How does an antibody grip a helical surface where exposed aromatic rings sit among charged side chains? Burying the rings can pay, but stripping water from their charged neighbours is costly unless those find new partners. This site on a DUF2564 family protein from Bacillaceae posed that problem.

The target: MTRPSEERYGYNELKQVEMAIKSAEHMVGQATRSMDEGQLQAATQALEDAKKQYYDAFSHQTGVDQAFFEFSSELIDKLSHQLDEARD

The starting antibody Fv: VH: EVQLVESGGGLVQPGGSLRLSCAASGFKIRIYRIHWVRQAPGKGLEWVAEFNHLEREKYYADSVKGRFTISADTSKNTAYLQMNSLRAEDTAVYYCARLPDKNLPPNSPNNREYWGQGTLVTVSS VL: DIQMTQSPSSLSASVGDRVTITCRASQSIDDALAWYQQKPGKAPKLLIYSADNLESGVPSRFSGSRSGTDFTLTISSLQPEDFATYYCQQYDDSPYTFGQGTKVEIK

Predicted starting complex, target first:
């Protein structure tokens, strides 16, 4: 099973990472505004799911999409920091 | 282009503390696992610690658990090894490194090894 | 922890000799085994990764092999620049333990 010859498998994997990060960003924003413990836990889980998808995609890439991964890691890190501060 | 530069080594008395720095260039430490490896004079290599910043994963050798703490400042692209309660057996050259990762493709540019030049820590009365 | 038992601790050989160094893992590590070369005063240099894959720029006289938990580094025809200490390292699970090292000396 090679990287998709139609770019669709590789594109779909990166798009799934992008969507997971956007979902986590939305949930983190809601949770940090409400400070509801249930929402904070849900945001934490969404961020962990985004990290898993990020690393799965990263393990399949050979450096072609380096800028995507560097940018995505910065977003994930900022969201992690926001959740850390909210749970303080 | 990728470089790792250790600093902060020196002479310290037993029970003392020291913080080592590992300044990285050519890559972001946020997305790569950073390792610390030490080598006592005339001895073999000993793995000390590793840190994956993004996953918040830190692991330590039993010989240093509770005394050493690995961390990073991603804005400075620098990893740190805080060494407390130092003992004579901690005397070594300390390297920071990117090492082979079984979770990355073996031939990937993301899975290449790099070592710093090392910094000497001497713990002596 | 995974123990890496490396042998021999040292050996003497002549230029052109075939040299074999072994490491045994205390449990299965699949192929997560690296071999390093270290010269005095220098950081280690990766030779072999994933048990038998040659790192870019490493001469083809170096090779690695695996049989179960036994791993072998072979230098098919020893050269003067191969004077060094060699280490195996497992990277299957933390802590990423090294073997004790093998010093290769030229007769």
């Amino acid at each position: 099973m090679t990287r998709p010859s139609e770019e669709r498998y590789g594109y779909n994997e990166l798009k799934q990472v992008e969507m997971a990060i956007k979902s986590a960003e939305h949930m983190v924003g809601q949770a940090t505004r409400s400070m509801d413990e249930g929402q904070l836990q849900a945001a934490t889980q969404a961020l962990e799911d985004a990290k898993k998808q990020y690393y799965d995609a990263f393990s399949h890439q050979t450096g072609v999409d380096q800028a995507f991964f560097e940018f995505s890691s910065e977003l994930i890190d900022k969201l992690s920091h926001q959740l850390d501060e909210a749970r303080d | 282009e990728v470089q790792l530069v250790e600093s902060g080594g020196g002479l310290v008395q037993p029970g003392g503390s020291l913080r080592l720095s590992c300044a990285a260039s050519g890559f972001k430490i946020r997305i790569y696992r950073i390792h610390w490896v030490r080598q006592a004079p005339g001895k073999g290599l000993e793995w000390v610690a590793e840190f994956n910043h993004l996953e918040r994963e830190k692991y330590y050798a039993d010989s240093v658990k509770g005394r050493f703490t690995i961390s990073a400042d991603t804005s400075k692209n620098t990893a740190y090894l805080q060494m407390n309660s130092l003992r004579a057996e901690d005397t070594a050259v300390y390297y920071c490194a990117r090492l082979p990762d079984k979770n990355l493709p073996p031939n990937s540019p993301n899975n290449r090894e790099y070592w710093g030049q090392g910094t000497l820590v001497t713990v002596s009365s | 922890d995974i123990q890496m038992t490396q042998s021999p601790s040292s050996l003497s050989a002549s230029v052109g000799d075939r040299v074999t160094i072994t490491c045994r893992a205390s449990q299965s590590i699949d192929d997560a085994l690296a071999w390093y070369q270290q010269k005095p005063g220098k950081a280690p240099k990766l030779l072999i990764y994933s048990a038998d894959n040659l790192e870019s720029g490493v001469p083809s006289r170096f090779s690695g092999s695996r049989s179960g938990t036994d791993f072998t580094l072979t230098i098919s025809s020893l050269q003067p620049e191969d004077f060094a200490t060699y280490y195996c390292q497992q990277y299957d699970d933390s802590p990423y333990t090294f073997g004790q090292g093998t010093k290769v000396e030229i007769k």

Every structure and outcome here was computed, and none was measured. Numbering runs sequentially along each chain, not by an antibody scheme. Antibody residues are marked VH or VL, and unmarked residues belong to the target.

The first candidate combined VH Y32N+L54R+E55I+P109N. VH Tyr32 had touched Phe58 and Gln66, while VH Leu54 lay among Tyr54, Tyr55, Ser73, Ile76 and Asp77. VH Glu55 had rested on Tyr55, and VH Pro109 on Thr62. Predicted affinity fell, and the starting design stayed. The model could not place this antibody reliably, so no single mutation could be blamed.

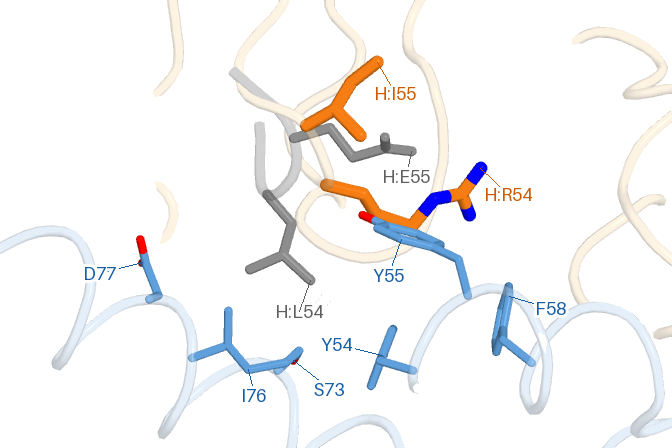
VH L54R+E55I overlaid on the earlier pose near Tyr54 and Tyr55, with old side chains gray, new ones orange and target residues blue. The close-ups each come from a single predicted structure, whose polar contacts are dashed; the text follows the consensus of the predictions, so the two can differ.

VH P105S replaced a CDR-H3 proline that lay against Ser59. The modelled interface improved, making this the best design so far. The serine only grazed Ser59, so the contacts did not explain the gain, though removing proline's ring may have let the loop relax.

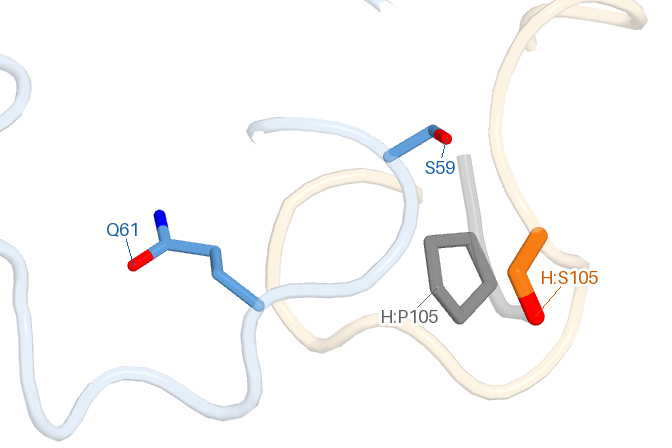
VH P105S beside Ser59 and Gln61.

In CDR-H1, VH R30N shortened an arginine that hydrogen-bonded to Ser73, leaned on Glu74 and formed a salt bridge with Asp77. Predicted affinity fell sharply, and the mutation was dropped. No convincing complex emerged, suggesting that this version of the antibody relied on the arginine's reach or charge.

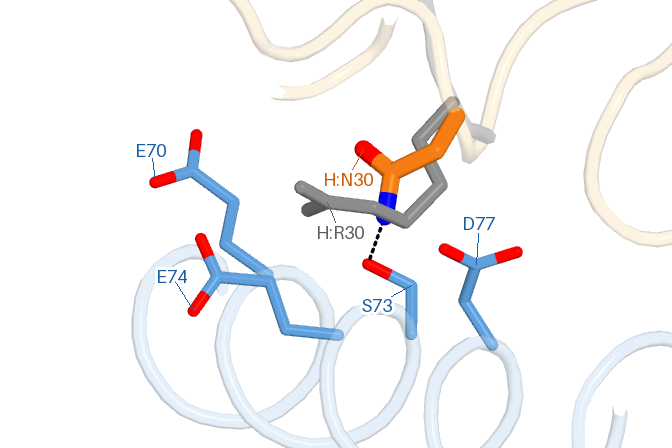
VH R30N near Ser73, Glu74 and Asp77.

Next came VH N52F+E55F+N103E+S108N. In CDR-H2, VH Asn52 had hydrogen-bonded to Tyr55 and VH Glu55 had rested against it. In CDR-H3, VH Asn103 and VH Ser108 had brushed Ser59, the latter also Gln61. By the model, this candidate was more likely to bind, and all four mutations were kept. Both phenylalanines and VH Glu103 now pressed against Tyr55, with VH Phe55 also covering Lys51 and Lys52. VH Asn108 hydrogen-bonded to the backbone of Phe58 and Ser59. Enclosing the tyrosine and anchoring the loop plausibly both helped.

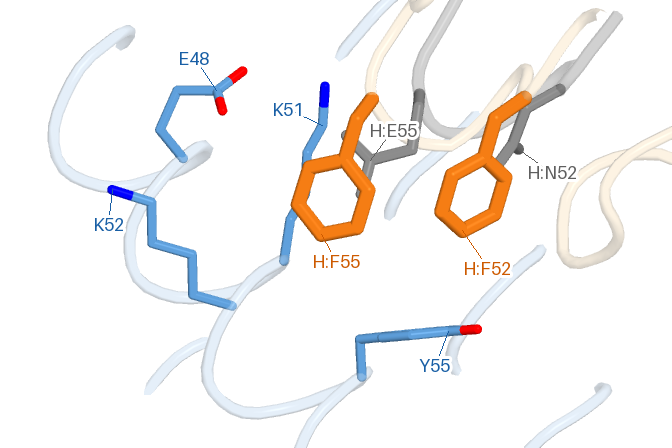
VH N52F+E55F with Lys51, Lys52 and Tyr55.

Another candidate joined VH F52V+F55D to VL S50G+N53M. It replaced both new rings around Tyr55, along with VL residues that had no lasting hold on the target. The modelled interface deteriorated, so the phenylalanines stayed. VH Val52 still met Tyr55, but VH Asp55 hardly reached it and no longer covered the lysines. That lost packing was a likely cause, though it was not isolated here.

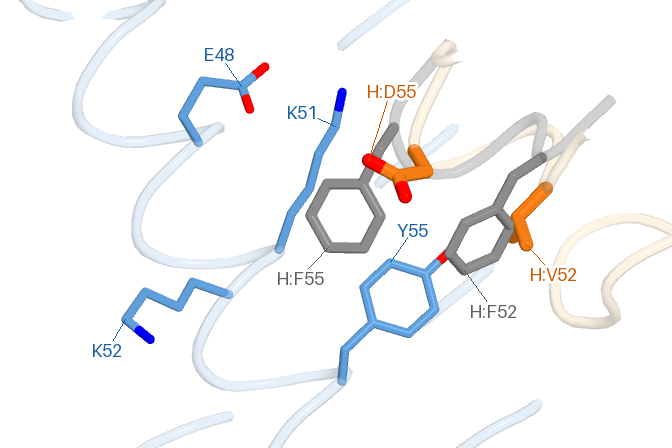
VH F52V+F55D with Glu48, Lys51, Lys52 and Tyr55.

VH N108S restored serine where asparagine had bonded to the backbone of Phe58 and Ser59. Predicted affinity went down, and VH Asn108 was retained. The serine merely skimmed Gln61, apparently too short to reach the backbone as the amide had.

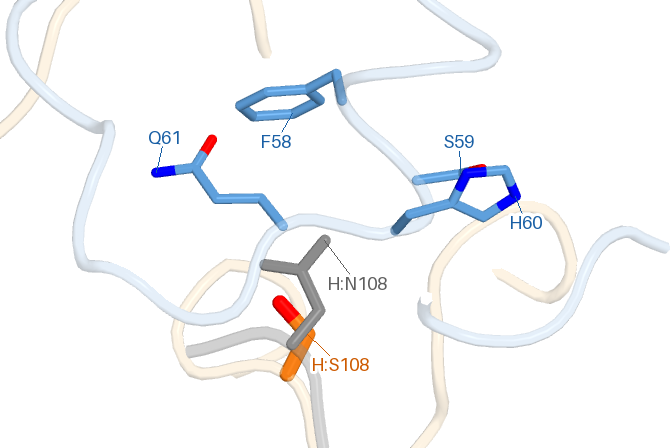
VH N108S beside Phe58, Ser59 and Gln61.

VH D101N removed the charge from a CDR-H3 aspartate that hydrogen-bonded to Tyr55. Predicted affinity rose, and the mutation was carried forward. The asparagine preserved that bond, while VH Glu103 gained its own to Tyr55. Neutralizing one of two nearby acids may have eased their repulsion and let both side chains engage the tyrosine.

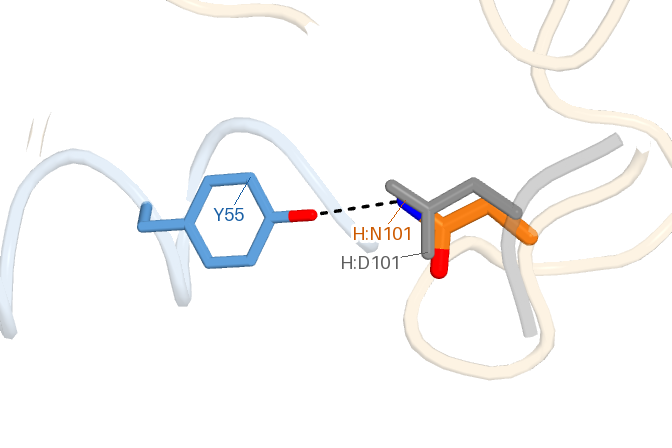
VH D101N next to Tyr55.

VH E103D trimmed a methylene from the glutamate that lay against Tyr55 and bonded to it. Predicted affinity held about level, and the best design so far kept glutamate. Aspartate made the same contacts, suggesting some latitude in length here.

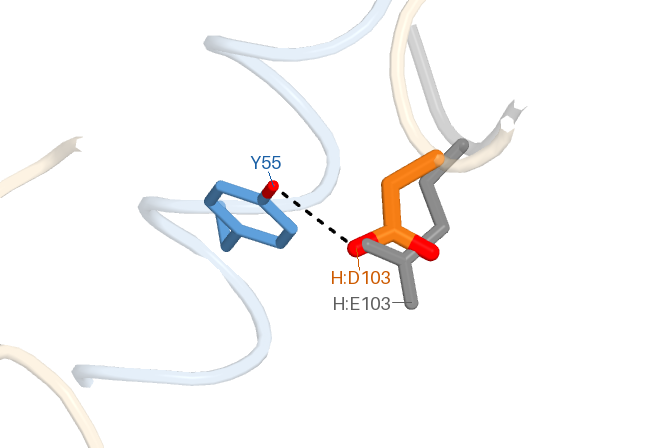
VH E103D next to Tyr55.

VH F52M+L54D+F55W+E103Y changed four residues that all touched Tyr55. VH Leu54 had also contacted Lys51 and Tyr54, and VH Phe55 both Lys51 and Lys52. The model rated this candidate far less likely to bind, and it was set aside. Without a dependable pose the cause remained uncertain, although burying an aspartate in place of leucine could have been costly.

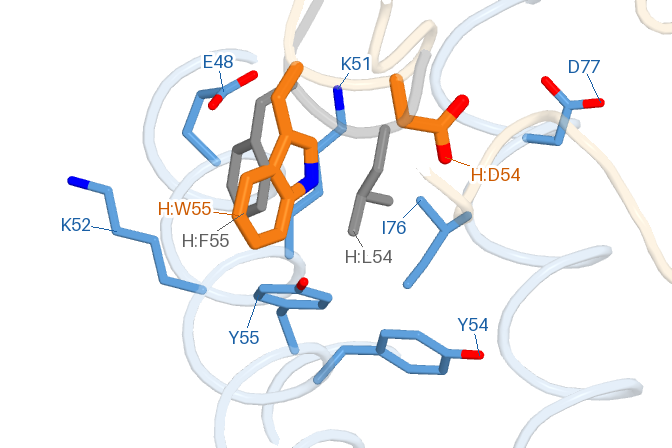
VH L54D+F55W overlaid on the earlier pose near Lys51, Tyr54 and Tyr55.

The next candidate carried VH R30N+I31S+R56D+R112K. VH Arg30 had contacted Ser73, Glu74 and Asp77, and VH Ile31 had sat on Tyr54 and Phe58. VH Arg56 had paired with Asp84 but lay near the similarly charged Lys51, while VH Arg112 had no stable contact. The modelled interface improved, and this became the best design so far.

VH Asn30 bonded to the backbone of Ser73, and VH Ser31 hydrogen-bonded to Tyr54 while still touching both rings. Neither VH Asp56 nor VH Lys112 engaged the target steadily. Elsewhere, VH Lys28 gained a salt bridge to Glu74, VH His53 a hydrogen bond to Asp77, and framework VH Thr74 packing against Asp77. These contacts, or relief of the repulsion at Lys51, may explain why VH R30N was tolerated here after doing such harm alone in an earlier background.

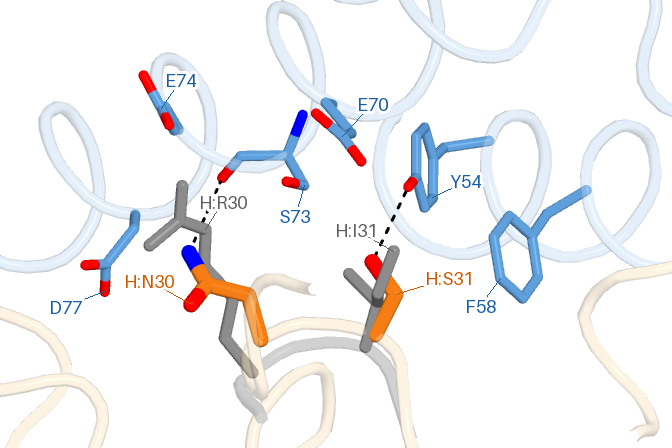
VH R30N+I31S with Tyr54, Phe58, Ser73 and Asp77.

VH L54A cut back the leucine that nestled among Lys51, Tyr54 and Tyr55 and made a backbone hydrogen bond to Lys51. Predicted affinity dropped steeply, so the leucine stayed. Alanine kept only a faint touch on Lys51, its methyl group probably too small to fill the space beside the tyrosines.

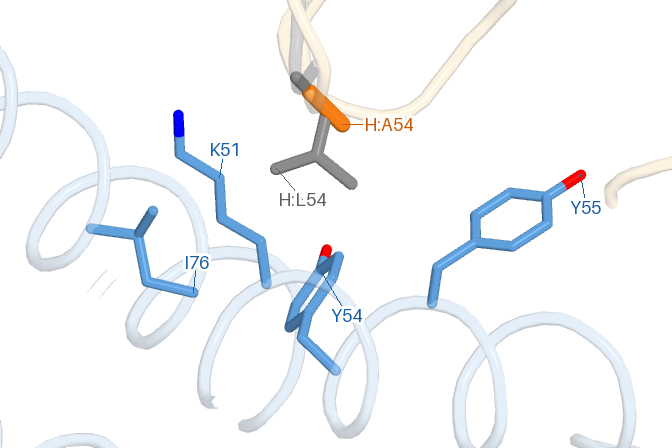
VH L54A among Lys51, Tyr54 and Tyr55.

VH L54I+N101I+N108W+N110V altered that same leucine and three CDR-H3 asparagines. VH Asn101 had bonded to Tyr55, VH Asn108 to the backbone of Phe58 and Ser59, and VH Asn110 to Gln66 while touching Phe58. The modelled interface deteriorated badly, and the set was discarded. No trustworthy pose was found. Losing the amide hydrogen bonds was one plausible cause, and a poor fit of the new shapes another.

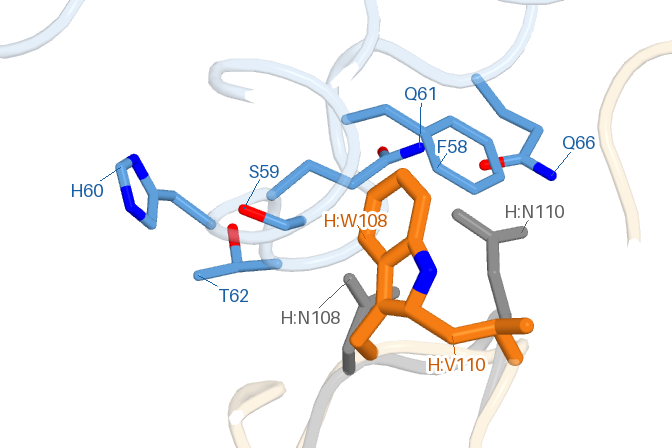
VH N108W+N110V overlaid on the earlier pose near Phe58, Ser59 and Gln66.

VH F55D, now on its own, replaced the ring lying across Lys51, Lys52 and Tyr55. Binding became far less likely by the model, and phenylalanine remained. The aspartate sat close to Glu48, so it probably added repulsion as well as giving up packing.

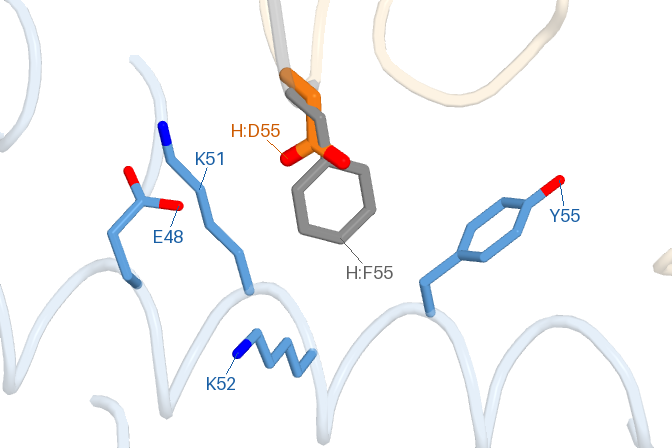
VH F55D with Glu48, Lys51, Lys52 and Tyr55.

VH S31I returned isoleucine to the position where serine bonded to Tyr54 and touched Phe58. Predicted affinity was essentially unchanged, and serine was kept. Isoleucine contacted both rings and Ser73, but VH His53 lost its bond to Asp77 and VH Leu54 its contact with Tyr54. The gains and losses may have cancelled.

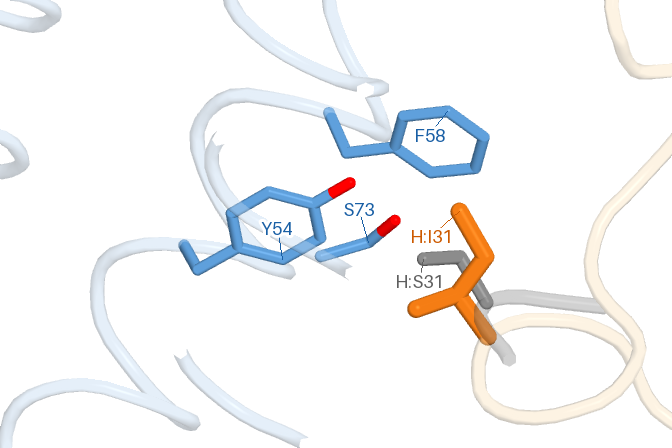
VH S31I beside Tyr54, Phe58 and Ser73.

VH F55E put the original glutamate in place of the phenylalanine spanning Lys51, Lys52 and Tyr55. A large fall in predicted affinity followed, and the mutation was rejected. Like aspartate, glutamate ended up near Glu48 without the ring's contacts. The neighbouring lysines apparently could not compensate for either acid.

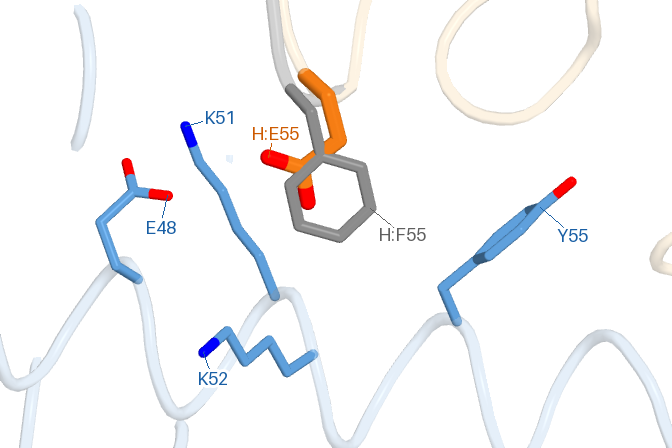
VH F55E with Glu48, Lys51, Lys52 and Tyr55.

The best design overall carried VH R30N+I31S+N52F+E55F+R56D+D101N+N103E+P105S+S108N+R112K, with VL unchanged. Its interface was modelled with confidence, and its predicted affinity was far above that of the start.

Its sequence: VH: EVQLVESGGGLVQPGGSLRLSCAASGFKINSYRIHWVRQAPGKGLEWVAEFFHLFDEKYYADSVKGRFTISADTSKNTAYLQMNSLRAEDTAVYYCARLPNKELSPNNPNNKEYWGQGTLVTVSS VL: DIQMTQSPSSLSASVGDRVTITCRASQSIDDALAWYQQKPGKAPKLLIYSADNLESGVPSRFSGSRSGTDFTLTISSLQPEDFATYYCQQYDDSPYTFGQGTKVEIK

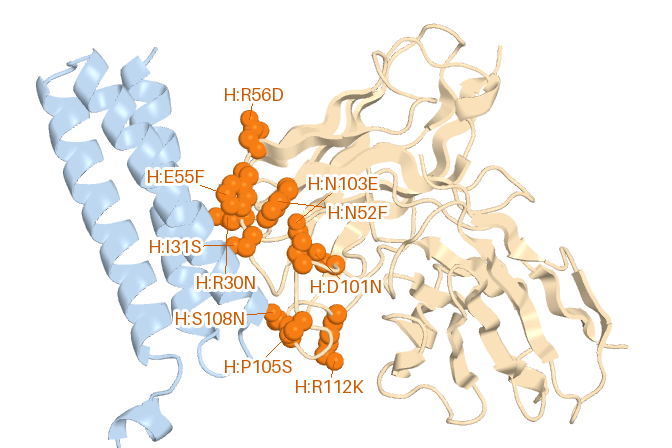
The final complex, with the target pale blue, the antibody pale orange and side chains that differ from the start as orange spheres.

The predictions favor a binder that uses its VH loops to surround Tyr54, Tyr55 and Phe58. The clearest preferences are leucine at VH 54 against the tyrosines, phenylalanine at VH 55 across Tyr55 and the lysines, a neutral amide at VH 101, and asparagine at VH 108 to reach the target's backbone. Serine is favored over proline at VH 105. Phenylalanine at VH 52 fits against Tyr55, though it was never tested alone. VH 31 accepts serine or isoleucine, and VH 103 either acid.

The model argues against shrinking VH 54 or VH 108, and against placing an acid at VH 55, near Glu48. It also suggests keeping arginine at VH 30 unless other residues supply polar partners for Glu74 and Asp77.